Q: What is the target?

A: A creatinine amidohydrolase from Bacteroidota, possibly just one domain of it. Every structure and binding outcome here is a computed prediction, with nothing measured experimentally.

Q: The target sequence is: MKTYLLLFAALLLSAYSFAQQIPARWDELVASDFPAALAKSSKTCILPIGILEKHGPHSPLGTDLIHVREWAAHAVKSEYAVVFPDYFYGQINEARHQPGTFALPSKVIWDLLEATCDEIARNGFDKIVILNGHGGNPEFIQFFMQSLLNKRHSYAVYFYNPHGADKEYTDQYRKMHKSAIEGDQMPAKVKPRRCFTIAQI

The starting nanobody, numbered sequentially along its chain, is: QVQLQESGGGLVQAGGSLRLSCAASGSISGDSFTTWYRQAPGKQREWVATMNSDGFAKYASSVEGRFTLSRDNAKNTVYLQMNSLKPEDTAVYYCNLFDSSESYWGQGTQVTVSS

Here is the predicted structure of the unmutated complex.
């Protein structure tokens, strides 16, 4: 009887520990855990957007993607959300001439981003947080969010740009809200400061 | 600082056409985009169409196929060609320019479509 109680307690502790260690990254989830991850995230998916671009002769071409991936990892430690895998289809047409830059036409990146958001929503998410890793993306992402109103969607899109100090981040967020006529997209209930400070990144 | 001036509004019969203009003065970056909104009395402001600096445009479903955005870079002007106009297109039309993380607005131009 004591042996069965110890085994039962160990099984319960193992199940509890296992549930608390559900990976946040979508590509690291096993299918059987996906319903639990969706519920734990409160139907929130973080979509980190980077780019492939020359940043100088000694920096990786994926520097922006590397940064935004780390920022997403910090965010989910504070409040769980499912994180979409590496996404580097941002706006960089102005640097097409530089070695290693990966630039797609505006229509292609728009269609891909809409299709990606639609598929995220089909998987049960109703809040998509675009986490920006590239300084050239804000105008494109604002264009996307505004033009997403071309039809009804079952989800809301939110944009957080963690570049710079808290003031700069807050100023960009306020500028997006000054464009509120463009945005029928309501802010996520996800806490904005959770996205980051420079000291936490 | 950028200033916008809308023009081209007026009264037209259903099935008619109008061309709205949004002329920008001042310095504009290569990453800007222009949006048209409209607002009928007592209604919320409605997104109509948006065009980026590359000329890629998206339209509200209610106007797609009837309205077309174009631009003249030499004049810093974006045009909204409105064809097959309906009484429900009656509104004040506003131009917005988003450039360098700033949003600029015109004063609006009235479009009235009579049945």
């Amino acid at each position: 009887m004591k042996t069965y109680l110890l085994l039962f307690a160990a099984l319960l502790l193992s199940a509890y520990s296992f549930a608390q260690q559900i990976p946040a990254r979508w590509d690291e989830l096993v299918a059987s855990d996906f319903p639990a991850a969706l519920a734990k995230s409160s139907k929130t998916c973080i979509l980190p957007i980077g780019i492939l671009e020359k940043h100088g002769p000694h920096s990786p071409l994926g520097t922006d993607l590397i940064h935004v991936r780390e920022w997403a990892a910090h965010a989910v430690k504070s409040e769980y959300a499912v994180v979409f895998p590496d996404y580097f289809y941002g706006q960089i047409n102005e640097a097409r001439h530089q070695p290693g830059t990966f630039a797609l036409p505006s229509k292609v990146i728009w269609d891909l981003l809409e299709a990606t958001c639609d598929e995220i929503a089909r998987n049960g998410f109703d809040k998509i947080v675009i986490l920006n890793g590239h300084g050239g993306n804000p105008e494109f992402i604002q264009f996307f969010m505004q033009s997403l109103l071309n039809k009804r969607h079952s989800y809301a899109v939110y944009f957080y740009n963690p570049h710079g100090a808290d003031k700069e981040y807050t100023d960009q967020y306020r500028k997006m809200h000054k464009s509120a006529i463009e945005g029928d997209q309501m802010p996520a209930k996800v806490k904005p400061r959770r996205c980051f400070t420079i000291a936490q990144i | 600082q950028v200033q916008l001036q809308e023009s081209g509004g007026g009264l037209v019969q259903a099935g008619g056409s109008l061309r709205l203009s949004c002329a920008a003065s001042g310095s504009i970056s290569g990453d800007s985009f222009t949006t048209w909104y409209r607002q009928a009395p007592g209604k919320q402001r409605e997104w109509v169409a948006t065009m980026n600096s590359d000329g890629f445009a998206k339209y509200a479903s209610s106007v797609e196929g009837r309205f077309t955005l174009s631009r003249d870079n030499a004049k810093n002007t974006v045009y909204l060609q409105m064809n097959s106009l309906k009484p429900e297109d009656t509104a004040v039309y506003y131009c917005n320019l988003f450039d360098s993380s700033e949003s600029y607005w015109g004063q609006g131009t009235q479009v009235t479509v009579s049945s």

Where does it sit?

A: On a largely helical surface that includes target S106, W110, E139, F143 and N150. All three binder CDR loops and some framework residues take part.

Q: Do F to Y at position 33, N to L at 52 and F to M at 98 weaken the interaction?

A: No, the predicted interaction is essentially unaffected, so the parent sequence stays. Binder Y33 and L52 both reach target F140, but L52 cannot keep asparagine's hydrogen bond to target S106, and positions 33 and 98 leave target Q142. Gains and losses may cancel.

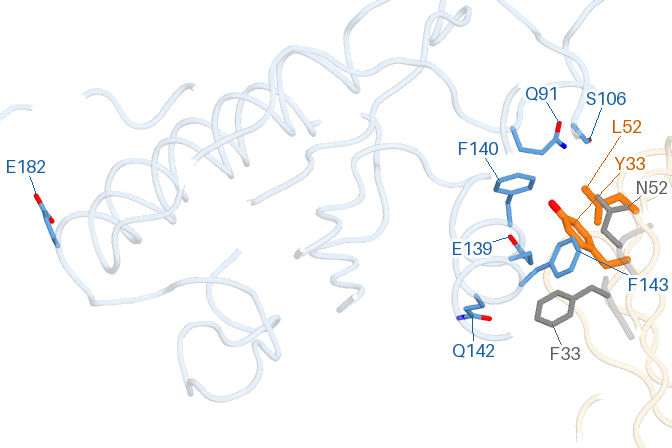
Mutations at 33 and 52 near target S106, F140 and F143, with old side chains gray, new ones orange and target residues blue. These views use one predicted model apiece and draw its polar contacts as dashes; the text counts only contacts that most of the models share.

Q: Would a variant with S to R at position 101 and S to A at 103 outcompete the parent sequence?

A: Plausibly not; they look evenly matched, and neither mutation is kept. In CDR3, R101 adds contacts with target G135 and P138, and A103 meets target Y169, without evident benefit.

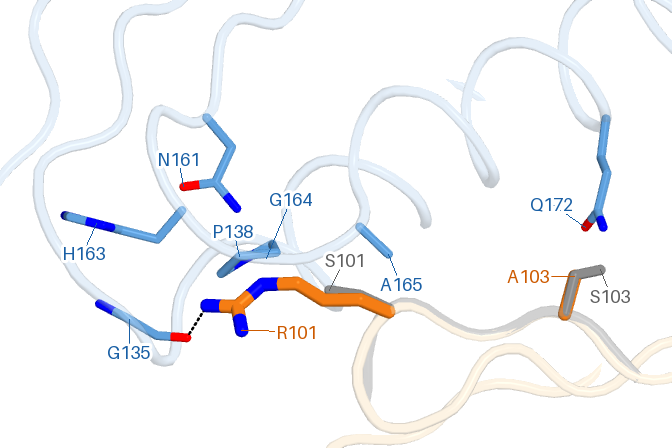
Mutations at 101 and 103 near target G135, P138 and Q172.

Q: Would F to G at position 56 strengthen the grip?

A: No, it weakens the predicted grip and is dropped. This CDR2 ring lies against target S106, K107, W110 and F143. Glycine leaves no reliable pose, probably because that nonpolar packing disappears.

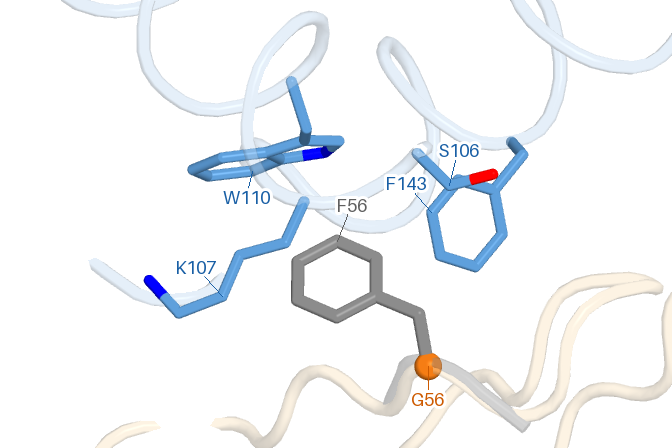
F to G at 56, overlaid on the earlier pose beside target W110 and F143.

Q: Is binding preserved with S to T at position 103?

A: Yes, essentially preserved in the prediction, and the parent sequence stands. Neither residue contacts the target consistently.

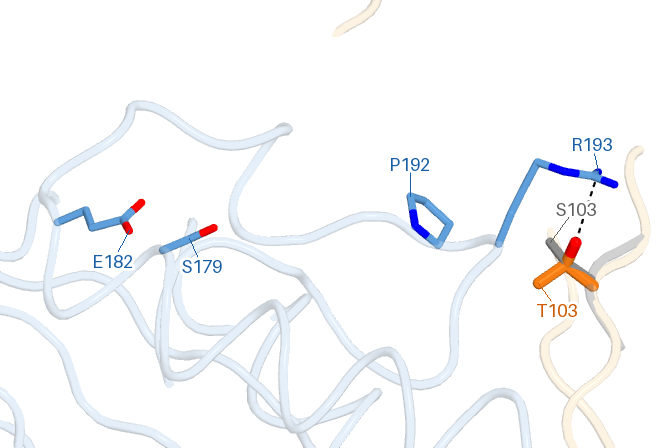
S to T at 103, with target S179, E182 and R193.

Q: Do F to Y at position 33 and S to G at 101 weaken the interaction?

A: No, the predicted interaction tightens, making this the parent sequence. In CDR1, Y33 trades target Q142 for F140, while G101 loses serine's backbone hydrogen bond to target E139. The pose moves, bringing binder K58 onto target F143. Better aromatic packing may help, but neither mutation is isolated.

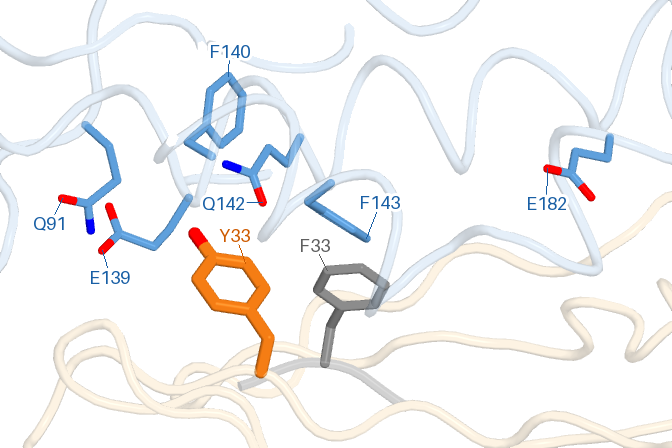
F to Y at 33 beside target E139, F140 and F143.

Q: Would D to N at position 31, S to F at 100 and S to R at 103 outcompete the parent sequence?

A: Yes, plausibly they would, and all are carried forward. Binder D31 sits near acidic target E94; neutral N31 removes that likely repulsion and hydrogen-bonds to target Q91 and the G136 backbone. Positions 100 and 103, previously without steady partners, now hydrogen-bond to target E139, through F100's backbone, and Q142, respectively.

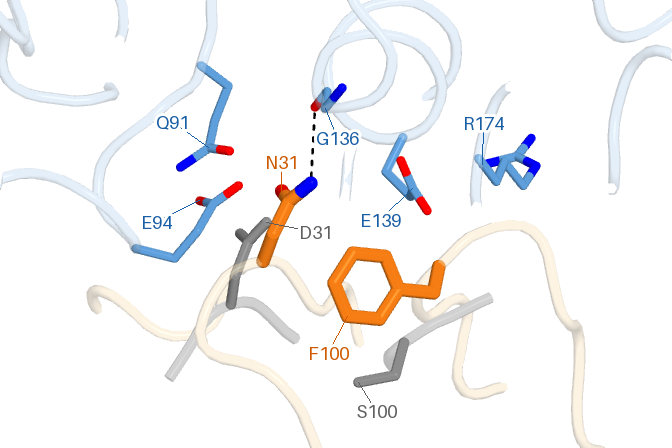
Mutations at 31 and 100 near target Q91, E94, G136 and E139.

Q: Would F to L at position 98 strengthen the grip?

A: Yes, it strengthens predicted binding and joins the parent sequence. Leucine keeps contact with target E139 but gives up Q142, and binder N31 gains a hydrogen bond to E139 as F100 loses one. The smaller side chain may fit better, though the contacts alone don't explain the gain.

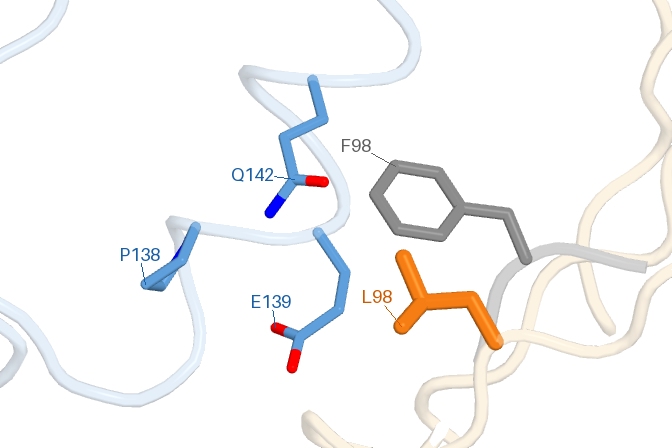
F to L at 98 beside target P138, E139 and Q142.

Q: Is binding preserved with Y to R at position 33, D to R at 54 and R to L at 103?

A: No, predicted binding is sharply reduced, with no dependable pose, and the variant is discarded. In the parent sequence, Y33 rests against target F140 and F143, D54 hydrogen-bonds to target N93 and S106, and R103 to target Q142. Arginine may suit neither the aromatic patch nor the neighborhood of target K107.

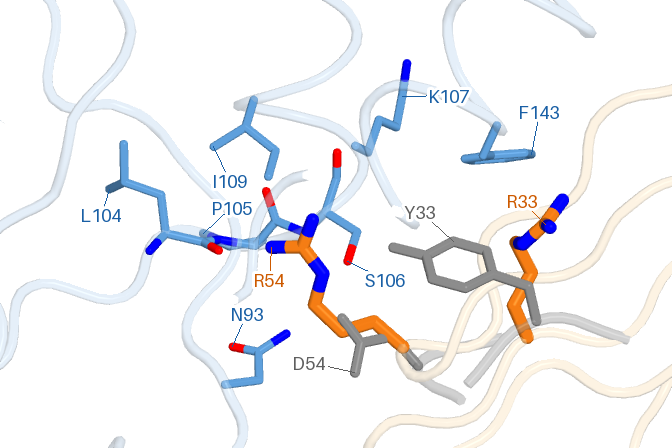
Arginines at 33 and 54, overlaid on the earlier pose near target S106, K107 and F143.

Q: Do N to Y at position 52, L to F at 98 and R to A at 103 weaken the interaction?

A: Yes, the predicted interaction weakens greatly, so none is kept. Binder Y52 swaps target S106 for Q91, F140 and F143, while Y33 loses F140, perhaps crowded out. Binder F98 leaves target E139, and A103 loses the bond to target Q142.

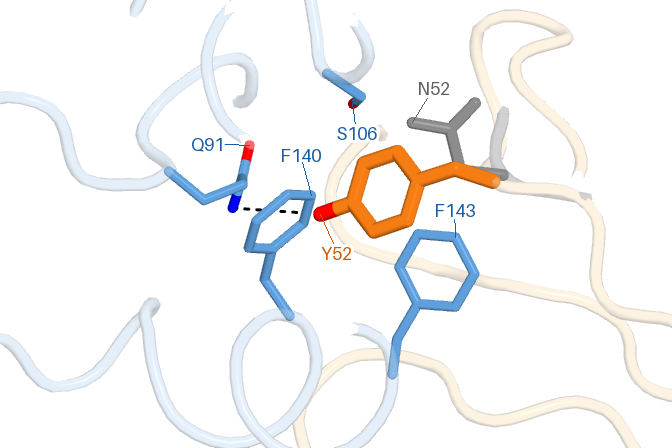
N to Y at 52 among target Q91, S106, F140 and F143.

Q: Would F to M at position 56, L to W at 98 and F to K at 100 outcompete the parent sequence?

A: No, plausibly they would lose heavily, and the parent sequence stays. Binder M56 keeps the ring's partners and W98 adds target Q142, but K100 loses contact with target E94. As the pose shifts, binder N31 loses its bonds to target Q91 and E139. Tryptophan's bulk is one possible cause.

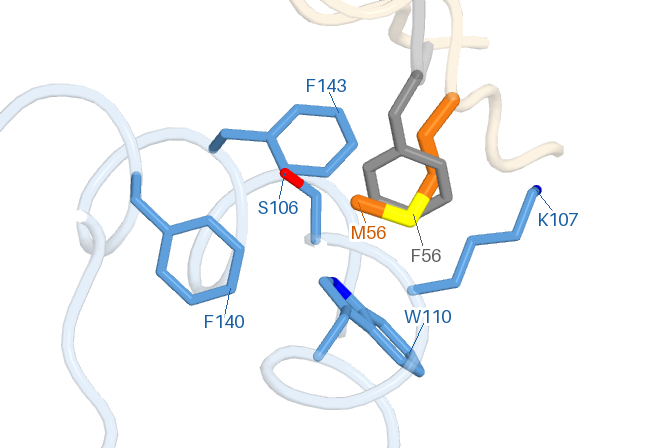
F to M at 56 beside target K107, W110 and F143.

Q: Would Y to Q at position 59 strengthen the grip?

A: No, predicted binding stays roughly where it was, and tyrosine remains. Both residues hydrogen-bond to target N150 through their backbone, which probably makes the side chain secondary.

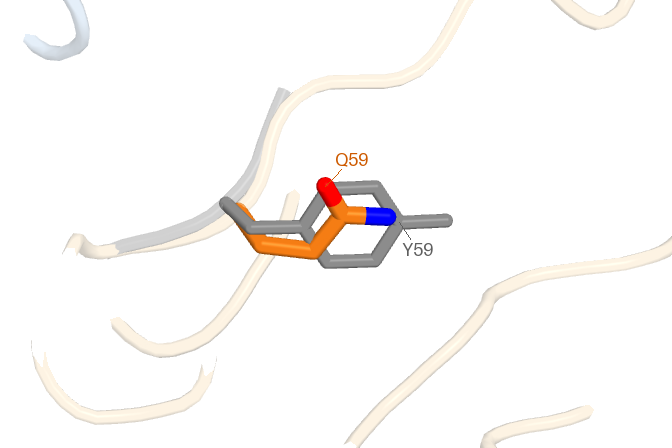
Y to Q at 59, with no target residue near enough to draw.

Q: Is binding preserved with G to S at position 30, N to A at 52 and A to S at 57?

A: Preserved and improved, by prediction, so this becomes the parent sequence. Binder S30 adds a hydrogen bond to the backbone of target E94. Binder A52 gives up its bond to target S106, but D54 gains one to that residue's backbone while losing target N93. Binder S57 has no steady partner. The individual contributions are unresolved.

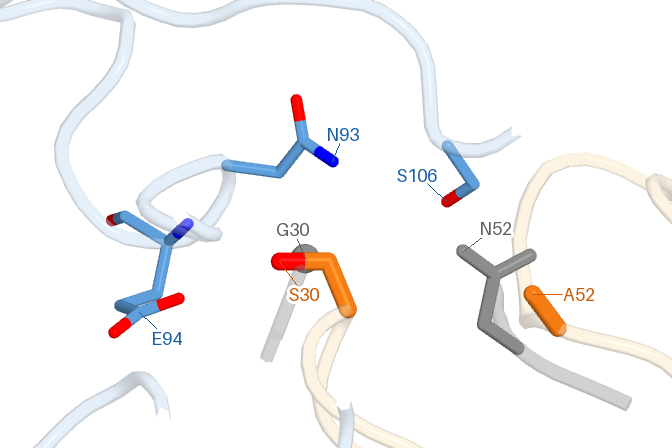
Mutations at 30 and 52 near target N93, E94 and S106.

Q: Do N to S at position 31, Y to M at 33 and G to D at 101 weaken the interaction?

A: Yes, the predicted weakening is large, and they are dropped. The shorter S31 loses hydrogen bonds to target Q91 and E139, although M33 keeps tyrosine's partners. Binder D101 retains the backbone bond to target E139 but may bring an unwelcome negative charge.

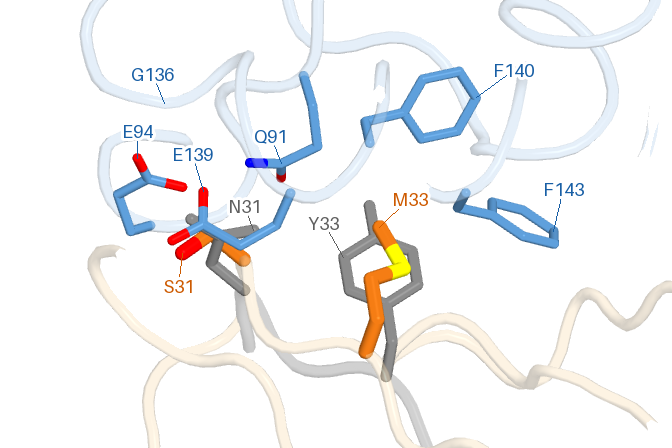
Mutations at 31 and 33 near target Q91, E139 and F143.

Q: Would D to Q at position 54, F to V at 100 and G to L at 101 outcompete the parent sequence?

A: No, plausibly they would lose by far, and none is retained. Binder Q54 bonds to target S106 but misses its backbone. Valine loses the F100 ring's packing against target E94, Y173 and H177, and L101's added contact with target P138 apparently cannot compensate.

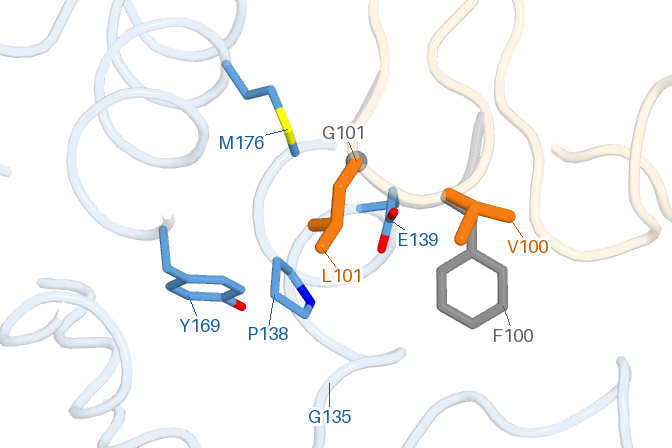
Mutations at 100 and 101 near target P138, E139 and Y169.

Q: Would D to A at position 54, F to Y at 56 and G to K at 101 strengthen the grip?

A: No, the predicted grip is far weaker and the pose uncertain, so the parent sequence holds. Alanine cannot reproduce aspartate's hydrogen bonds to target S106, though either other mutation could also be responsible.

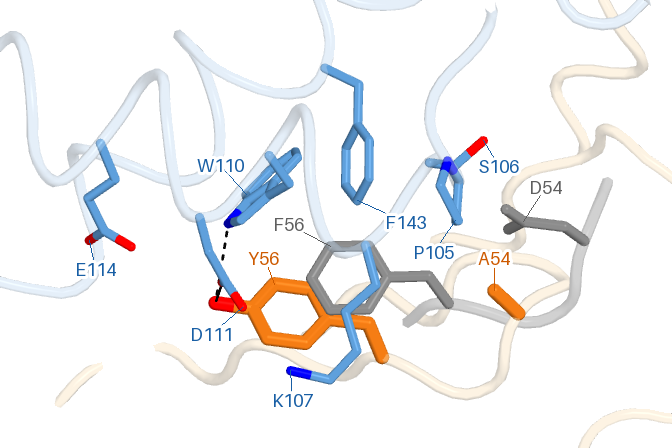
Mutations at 54 and 56 near target S106, W110 and D111.

Q: Is binding preserved with S to K at position 30, T to V at 50 and F to Y at 56?

A: No, predicted binding is reduced, and the variant is set aside. Binder K30 touches target N93 but loses the bond to E94, while V50 keeps threonine's contact with target F143. Binder Y56 gains a hydrogen bond to target D111 but leaves F143, possibly a poor exchange.

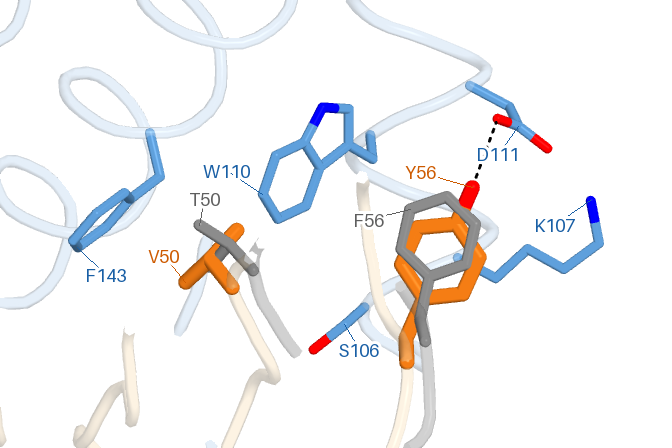
Mutations at 50 and 56 near target W110, D111 and F143.

Q: Which design is best overall?

A: The parent sequence that gained S30, A52 and S57, predicted to bind far better than the start: QVQLQESGGGLVQAGGSLRLSCAASGSISSNSYTTWYRQAPGKQREWVATMASDGFSKYASSVEGRFTLSRDNAKNTVYLQMNSLKPEDTAVYYCNLLDFGERYWGQGTQVTVSS

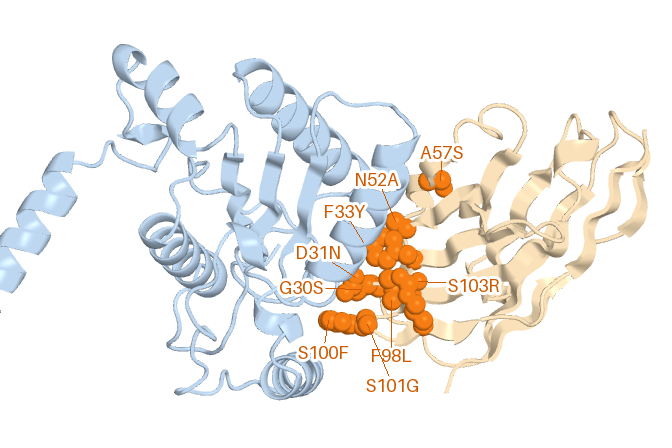
The final complex, target pale blue and binder pale orange, with side chains changed from the start as orange spheres.

Q: What does this target want from a binder?

A: The predictions favor aromatic packing bordered by hydrogen bonds. Binder F56 covers target W110 and F143, Y33 meets target F140 and F143, and F100 reaches target Y173 and H177. Binder W47 and K58 extend the packing to target S147.

Near acidic target E94 and E139, they favor neutral residues: polar S30 and N31, leucine rather than phenylalanine at 98, and glycine at 101. Binder D54 and R103 supply hydrogen bonds to target S106 and Q142.

They argue against stripping the side chain from 56. Bulky rings at 52 or 98 and replacements for D54 or F100 also look risky, though that evidence comes from combined mutations. Extra contacts alone do not ensure better predicted binding.